User: The target is enoyl-[acyl-carrier-protein] reductase from Euphyllophyta.

Target sequence: MSSAFRGVYPVRPPVPAVEGYEGVGEIYALGSSVRKLSVGDRVIPSPPTFGTWQTYIVKEEGLWHKVDKDVPLEYAATVTVNPLTALRMLEDFVKLKEGDAIVQNGATSLVGQCIIQLARIRGIRSINIIREGRLTQLGADAVFTEKQLEVKNVKELLAGVPELALGFNCVGGNTASLVLKFLRQGGTMVTYGGMAKKPVTVSTSSFIFKDLALRGFWLQKWMSSERAKECREMIDYLLGLVRDGKFRYEYVFLLSADMSKHTT

Starting minibinder: MEVREVNVPVITPERDEEGRVVLRVERETVPLREDEVIRAIVYMVRRKYLERLGLTPEELRDLYRRYRRLLRELIRRFRR

Model: Every structure and effect on binding described here is a computed estimate, presumably reasonable but not measured.

User: Binder Glu34, in a loop, forms backbone hydrogen bonds with target Ser32 and Ser33 and rests against Ser33. Categorise p.Glu34Tyr: affinity-enhancing, affinity-reducing, or affinity-neutral.

Model: Affinity-neutral, as predicted, so the starting design remains the template, the best design so far. Tyr34 keeps those contacts and adds a hydrogen bond to target Ser33. The loop probably holds on mainly through its backbone, which either residue supplies.

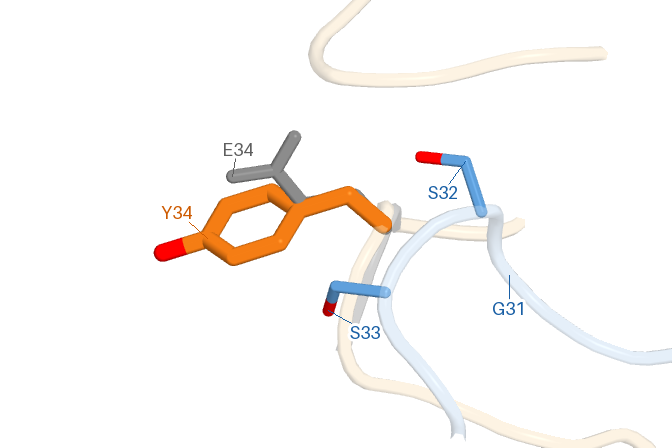
Close-up of p.Glu34Tyr, with the old side chain gray, the new one orange, and target Gly31, Ser32 and Ser33 blue. Here and below, any dashes link polar atoms that lie close in one sampled model; the description keeps to bonds found in a majority of the models.

User: Lys48, in the binder's first helix, lies against target Trp53. Consider p.Lys48Ile. Does it raise, lower, or preserve binding?

Model: It lowers predicted binding sharply, and the edit is dropped. The variant cannot be placed reliably on the target, so its contacts are unknown. Perhaps the long, flexible lysine lies along the tryptophan ring in a way that branched isoleucine cannot.

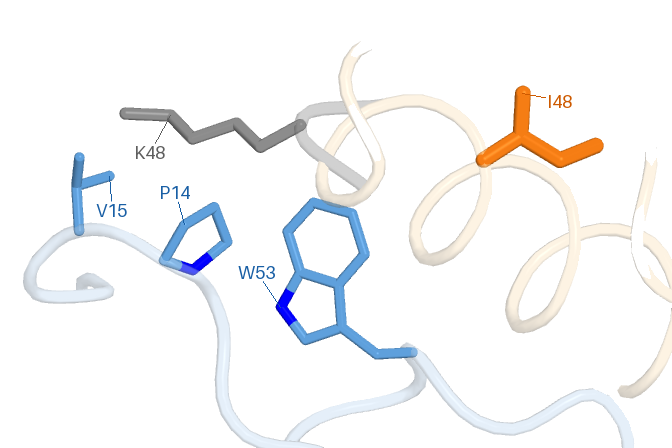
The p.Lys48Ile variant laid onto the template's pose, with target Pro14, Val15 and Trp53.

User: Pro9, in the binder's first strand, touches target Tyr28 and Tyr56, with a backbone hydrogen bond to the latter. What does p.Pro9Tyr do to binding?

Model: It is predicted to weaken binding, so Pro9 stays. The binder shifts, Tyr9 only grazes target Tyr28 and Thr55, and binder Val8 loses target Tyr28. Compact proline seems to fit against the two aromatic rings better than a third ring does.

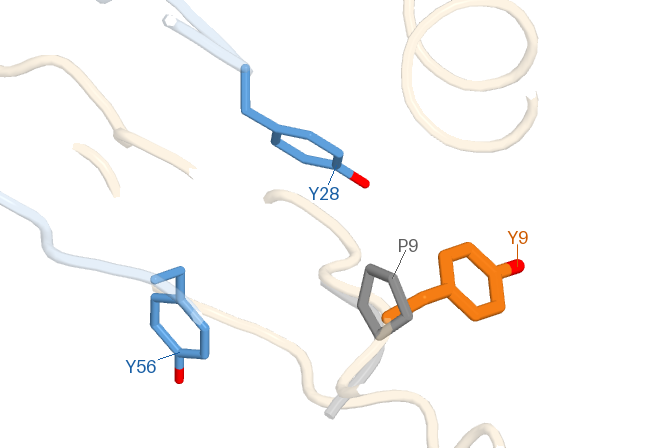
The p.Pro9Tyr site with target Tyr28 and Tyr56.

User: Leu32, in the binder's second strand, sits against target Ala29, Leu30 and Gly31. Is p.Leu32Ala affinity-enhancing, affinity-reducing, or affinity-neutral?

Model: Strongly affinity-reducing in the prediction, and the template stands. Ala32 merely brushes target Val58, the pose moves, and binder Val37 loses target Leu37. A methyl group is probably too short to cover the patch that leucine buries.

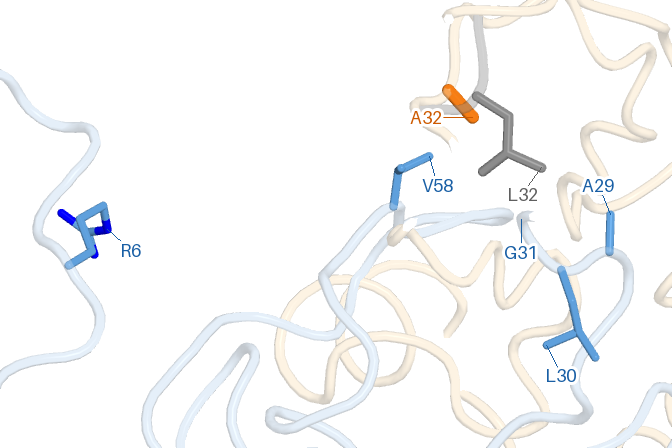
Close-up of p.Leu32Ala with target Arg6, Ala29, Leu30, Gly31 and Val58.

User: Binder loop residue Arg46 leans on target Trp53. Consider p.Arg46Lys. Does it raise, lower, or preserve binding?

Model: It preserves modelled binding, and the template is unchanged. Lys46 also leans on target Trp53. Both residues offer a hydrocarbon stem with a positive tip, which likely makes them interchangeable here.

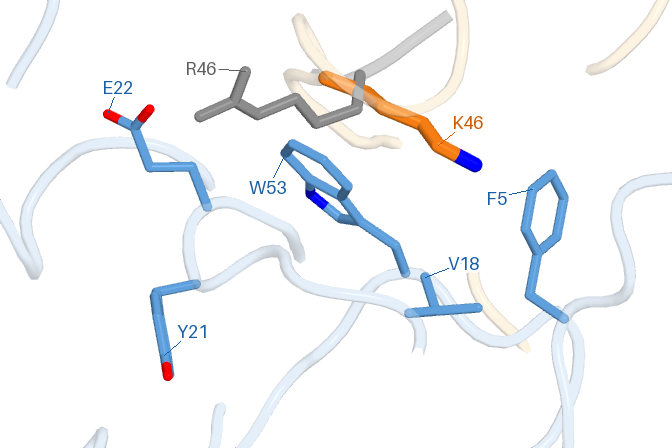
The p.Arg46Lys site with target Tyr21, Glu22 and Trp53.

User: Next in that binder loop, Arg47 only skims target Trp53 and Leu254. What does p.Arg47Gly do to binding?

Model: It strengthens predicted binding, and this variant becomes the template. Gly47 has no lasting target contact, but binder Val10 gains target Thr55, and binder Arg79 hydrogen-bonds to the backbone of target Tyr28. The benefit looks indirect: glycine may let the loop turn more easily, while giving up a side chain that contributes little.

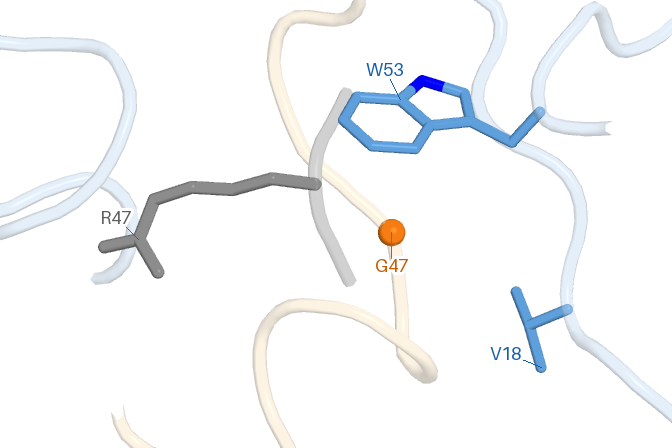
The p.Arg47Gly site, with the old binder laid onto the new pose, beside target Val18 and Trp53.

User: In this template, binder Glu34 still pairs its backbone with target Ser32 and Ser33. Categorise p.Glu34His: enhancing, reducing, or neutral for affinity.

Model: Neutral for computed affinity, so the edit is not kept. His34 retains the pairing and adds hydrogen bonds to target Ser33. As with tyrosine, extra bonding brings no clear gain, perhaps because it only replaces bonds to water.

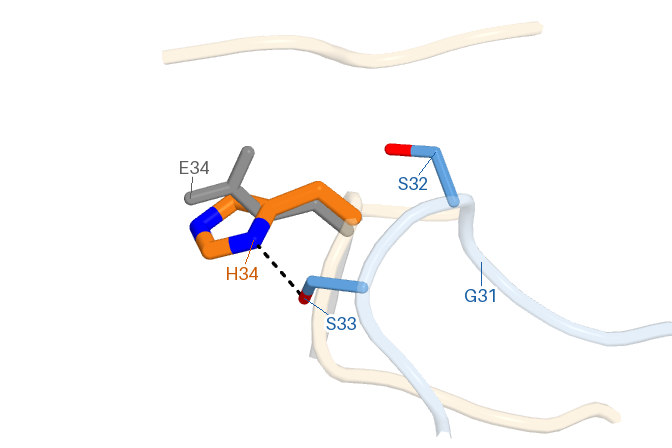
Close-up of p.Glu34His with target Gly31, Ser32 and Ser33.

User: Val42, in the binder's third strand, pairs its backbone with target Val24 and touches Gly25, Glu26 and Leu73. Does p.Val42Tyr raise, lower, or preserve binding?

Model: It is expected to lower binding, and the template stays. Tyr42 keeps the same partners, but binder Arg39 and Arg79 lose their hydrogen bonds to the target backbone. The large ring may disturb the fit elsewhere, though its own contacts do not explain the decline.

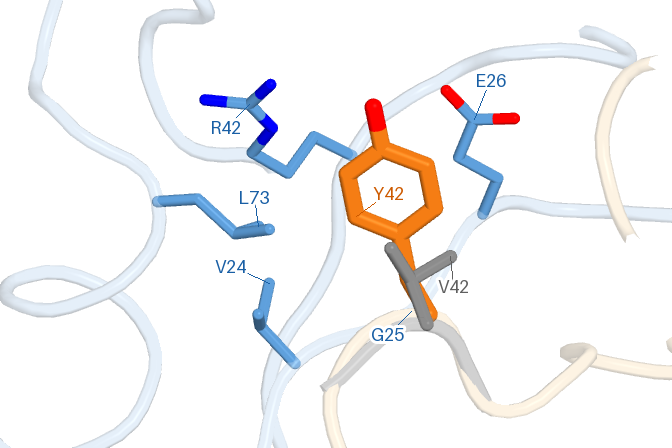
The p.Val42Tyr site with target Val24, Gly25, Glu26, Arg42 and Leu73.

User: Glu2, near the binder's amino terminus, hydrogen-bonds to target Ser32. What does p.Glu2Asn do to binding?

Model: Nothing notable; predicted binding holds steady, and Glu2 stays. Asn2 makes no persistent target contact, which suggests that this bond at the chain's end is worth little.

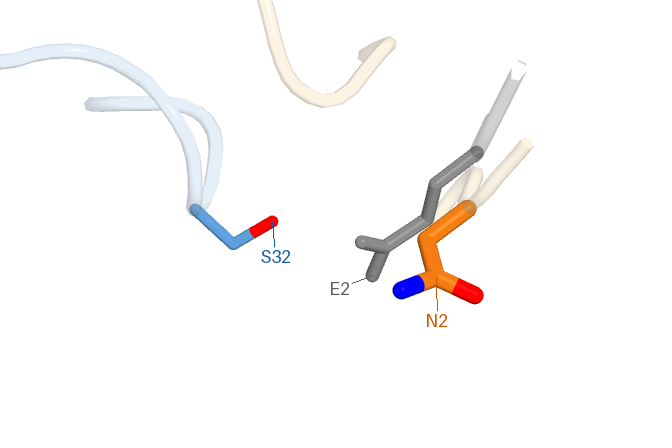
Close-up of p.Glu2Asn with target Ser32.

User: Val10, in the binder's first strand, rests on target Thr55 and Tyr56. Categorise p.Val10Arg: affinity-enhancing, affinity-reducing, or affinity-neutral.

Model: Affinity-enhancing by prediction, so Arg10 joins Gly47 in the template. The arginine makes only glancing contact with those two target residues, and binder Arg79 loses its bond to target Tyr28. The contacts do not account for the improvement.

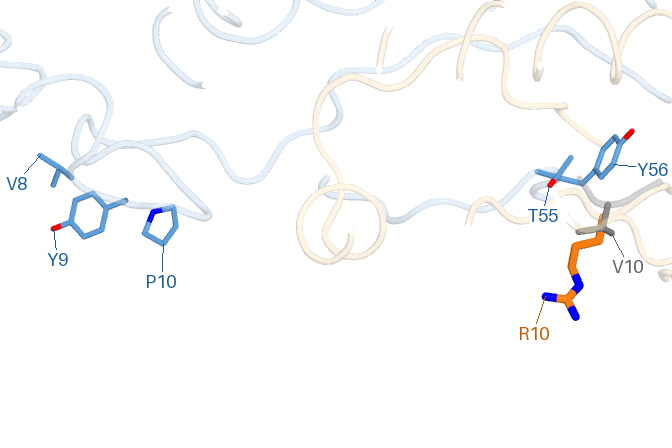
The p.Val10Arg site with target Val8, Tyr9, Pro10, Thr55 and Tyr56.

User: Binder Glu34 pairs with target Ser32 and Ser33. Binder Ile38, in the third strand, pairs with target Tyr28 and Ala29 and also touches Tyr56 and Val58. Consider p.Glu34Asp with p.Ile38Leu. Do they raise, lower, or preserve binding?

Model: Together they lower predicted binding, and neither is kept. Both residues retain their partners, and Asp34 adds a hydrogen bond to target Ser33. Nearby packing rearranges, with binder Leu32 trading target Gly31 for Val58. Since position 34 tolerates other residues, losing isoleucine's strand-favoring branched shape is a plausible cause, but neither edit is tested alone.

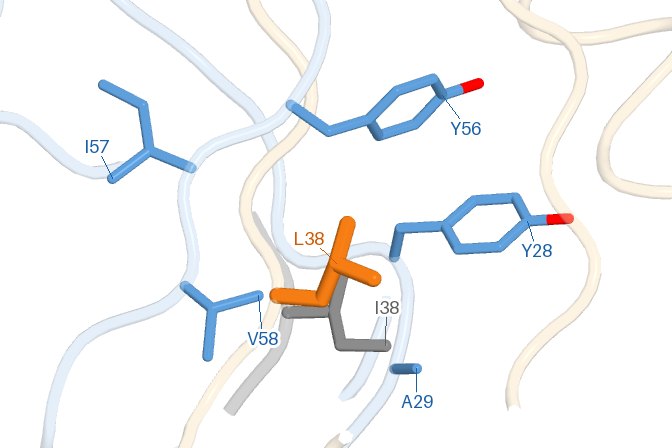
Close-up of p.Ile38Leu with target Tyr28, Ala29, Tyr56, Ile57 and Val58.

User: Leu55 sits in a binder loop with no regular target contact. What does p.Leu55Gly do to binding?

Model: It weakens modelled binding, so Leu55 stays. Gly55 does not engage the target either, and binder Val45 loses its backbone bond with target Glu22. Leucine may support the binder's own fold, which a flexible glycine could loosen.

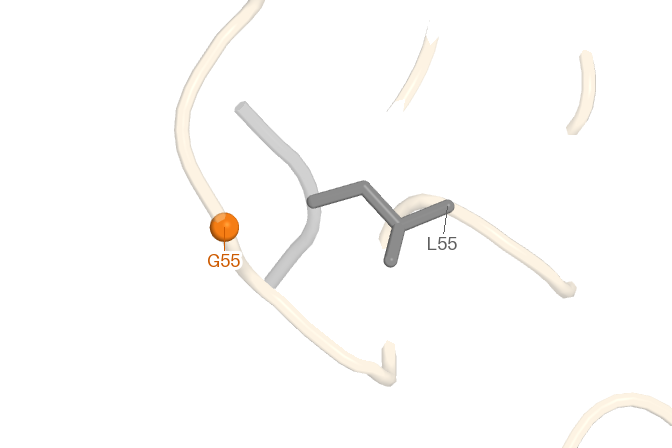
The p.Leu55Gly site, with the old binder laid onto the new pose and no target residue near enough to draw.

User: Met44 ends the binder's third strand, against target Tyr21, Thr52 and Trp53. Is p.Met44Ile affinity-enhancing, affinity-reducing, or affinity-neutral?

Model: Affinity-reducing, as computed, and the template keeps methionine. Of those three target residues, Ile44 reaches only Trp53. The longer, unbranched methionine apparently spans a patch that isoleucine cannot, although both are hydrophobic.

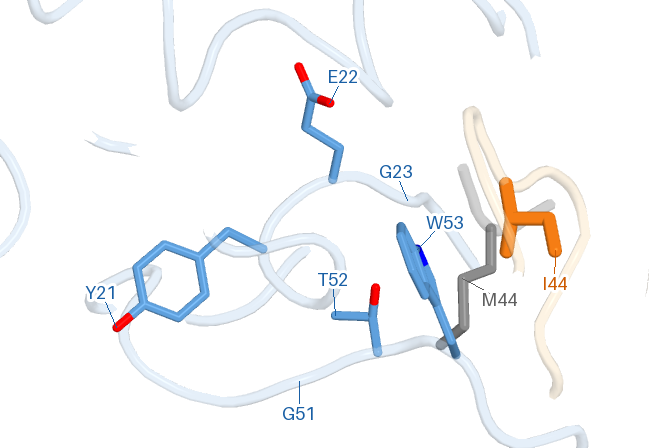
Close-up of p.Met44Ile with target Tyr21, Thr52 and Trp53.

User: Ile11, in the binder's first strand, makes backbone hydrogen bonds to target Trp53 and Thr55 and nestles against Thr55. Consider p.Ile11His. Does it raise, lower, or preserve binding?

Model: It greatly lowers predicted binding and is dropped. His11 hardly reaches target Thr55, both hydrogen bonds disappear, and the binder shifts, its Ile75 leaving target Tyr28. A polar ring probably cannot seat this strand as isoleucine does.

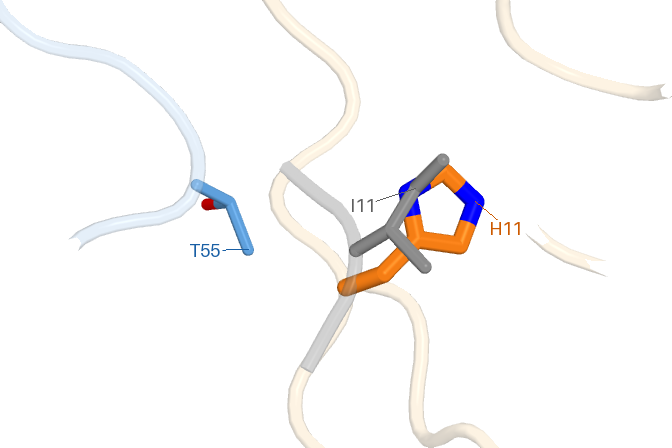
The p.Ile11His site with target Thr55.

User: Binder Ile11 therefore still holds target Trp53 and Thr55. Binder Ile41, in the third strand, pairs with target Thr55 and also touches Gly23, Val24 and Trp53. What do p.Ile11Phe and p.Ile41Glu together do to binding?

Model: They are predicted to weaken it, so both isoleucines stay. Phe11 keeps target Thr55 but loses the bond to Trp53, and Glu41 retains only target Thr55. Burying a charge at position 41 could be costly, as could fitting a ring at position 11, but the effects cannot be separated.

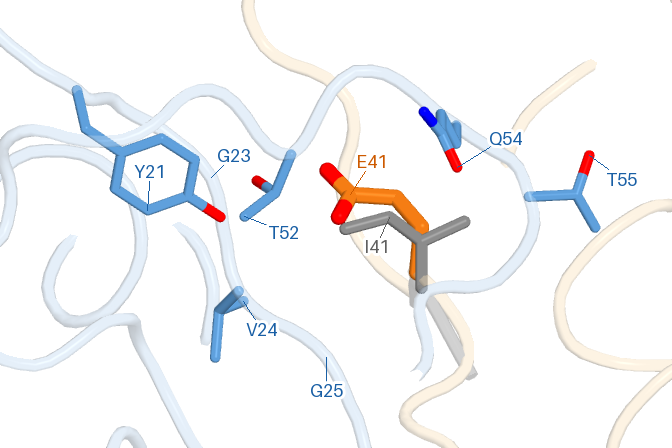
Close-up of p.Ile41Glu with target Gly23, Val24, Thr52 and Thr55.

User: Tyr43, in the binder's third strand, pairs with target Val24 and lies against the target's helical Leu73, Glu74 and Ala77. Categorise p.Tyr43Leu: enhancing, reducing, or neutral for affinity.

Model: Strongly reducing for expected affinity, and the template stands. No dependable pose emerges, so there are no new contacts to interpret. The broad tyrosine ring may cover that helical surface in a way leucine cannot.

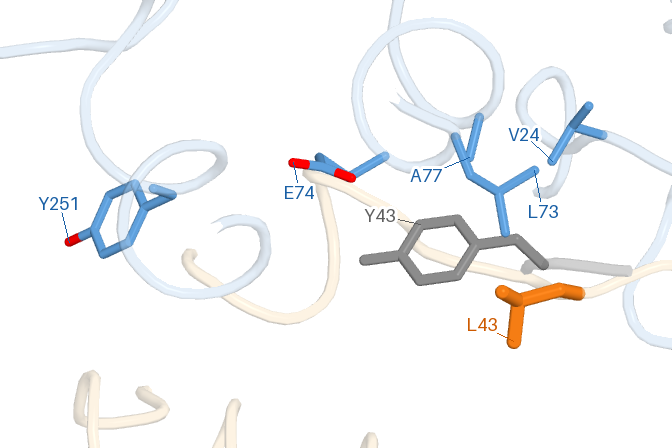
The p.Tyr43Leu site with target Val24, Leu73, Glu74, Ala77 and Tyr251.

User: In the same binder strand, Arg39 touches target Gly25, Val43, Ile57 and Trp64 and bonds to the backbones of Gln54 and Ile57. Binder Val42 touches target Gly25, Glu26 and Leu73. Do p.Arg39Val and p.Val42Leu together raise, lower, or preserve binding?

Model: They raise predicted binding, and both enter the template. Val39 gives up the bond to target Gln54 but keeps Gly25, Val43, Trp64 and the backbone pairing with Ile57. Leu42 retains its predecessor's partners. Binder Glu28 and Val30 now engage target Tyr56, while binder Pro9 and Ala40 stop packing against it.

Valine plausibly suits the nonpolar site at position 39 better than a charged arginine, and leucine may fill space at 42 without tyrosine's bulk. The credit belongs to the pair, since neither edit is isolated.

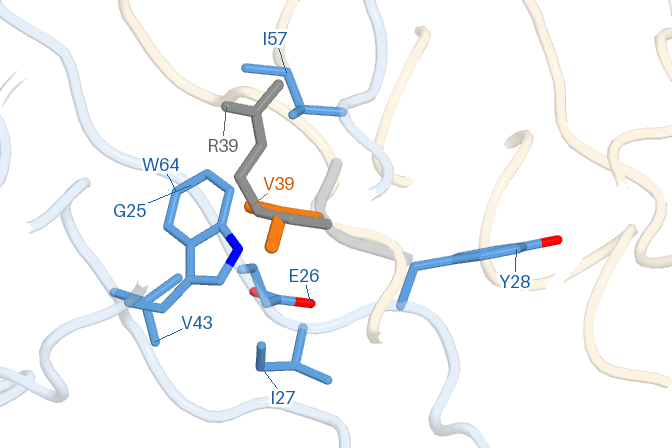
Close-up of p.Arg39Val with target Gly25, Val43, Ile57 and Trp64.

User: Which design is best overall?

Model: The template carrying p.Val10Arg, p.Arg39Val, p.Val42Leu and p.Arg47Gly. It is predicted to bind far better than the start, with a confidently modelled interface in which binder Arg10 now hydrogen-bonds to target Tyr56 and lies against it.

Its sequence: MEVREVNVPRITPERDEEGRVVLRVERETVPLREDEVIVAILYMVRGKYLERLGLTPEELRDLYRRYRRLLRELIRRFRR

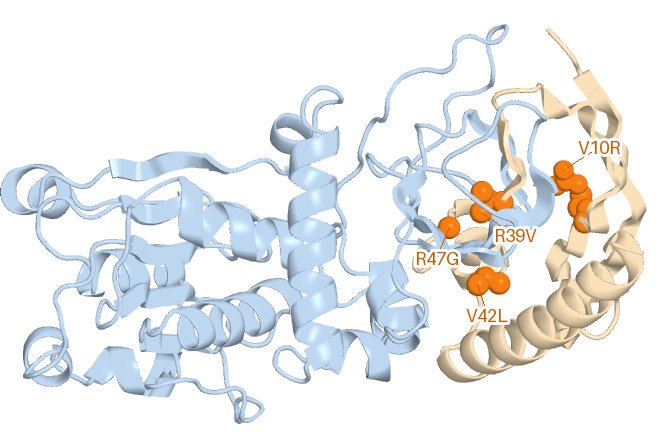
The whole final complex, with the target pale blue, the binder pale orange and side chains that differ from the start as orange spheres.

User: What does this target want from a binder?

Model: The predictions favor a binder strand, residues 36 to 44, whose backbone pairs with the target around Val24 to Gly31 and Thr55 to Lys59. Its favored side chains are mostly hydrophobic, notably aromatic Tyr43 against the target helix and long, flexible Met44. Ile38, Val39, Ile41 and Leu42 are also favored, on the evidence of paired edits.

Around that strand, they favor compact Pro9, nonpolar Ile11 against target Thr55, full-sized Leu32 over target Ala29 to Gly31, and lysine over isoleucine at binder position 48. Gly47 and Leu55 seem to help the binder indirectly, and Arg10 helps for unclear reasons. Binder positions 2, 34 and 46 tolerate the single edits tried.

The predictions argue against rings at binder positions 9 and 42, histidine at 11, shorter side chains at 32, 43, 44 and 55, and possibly charges at 39 and 41. Overall, they reward a well-fitted nonpolar surface along the paired strands more than extra hydrogen bonds to the target's Ser33 loop.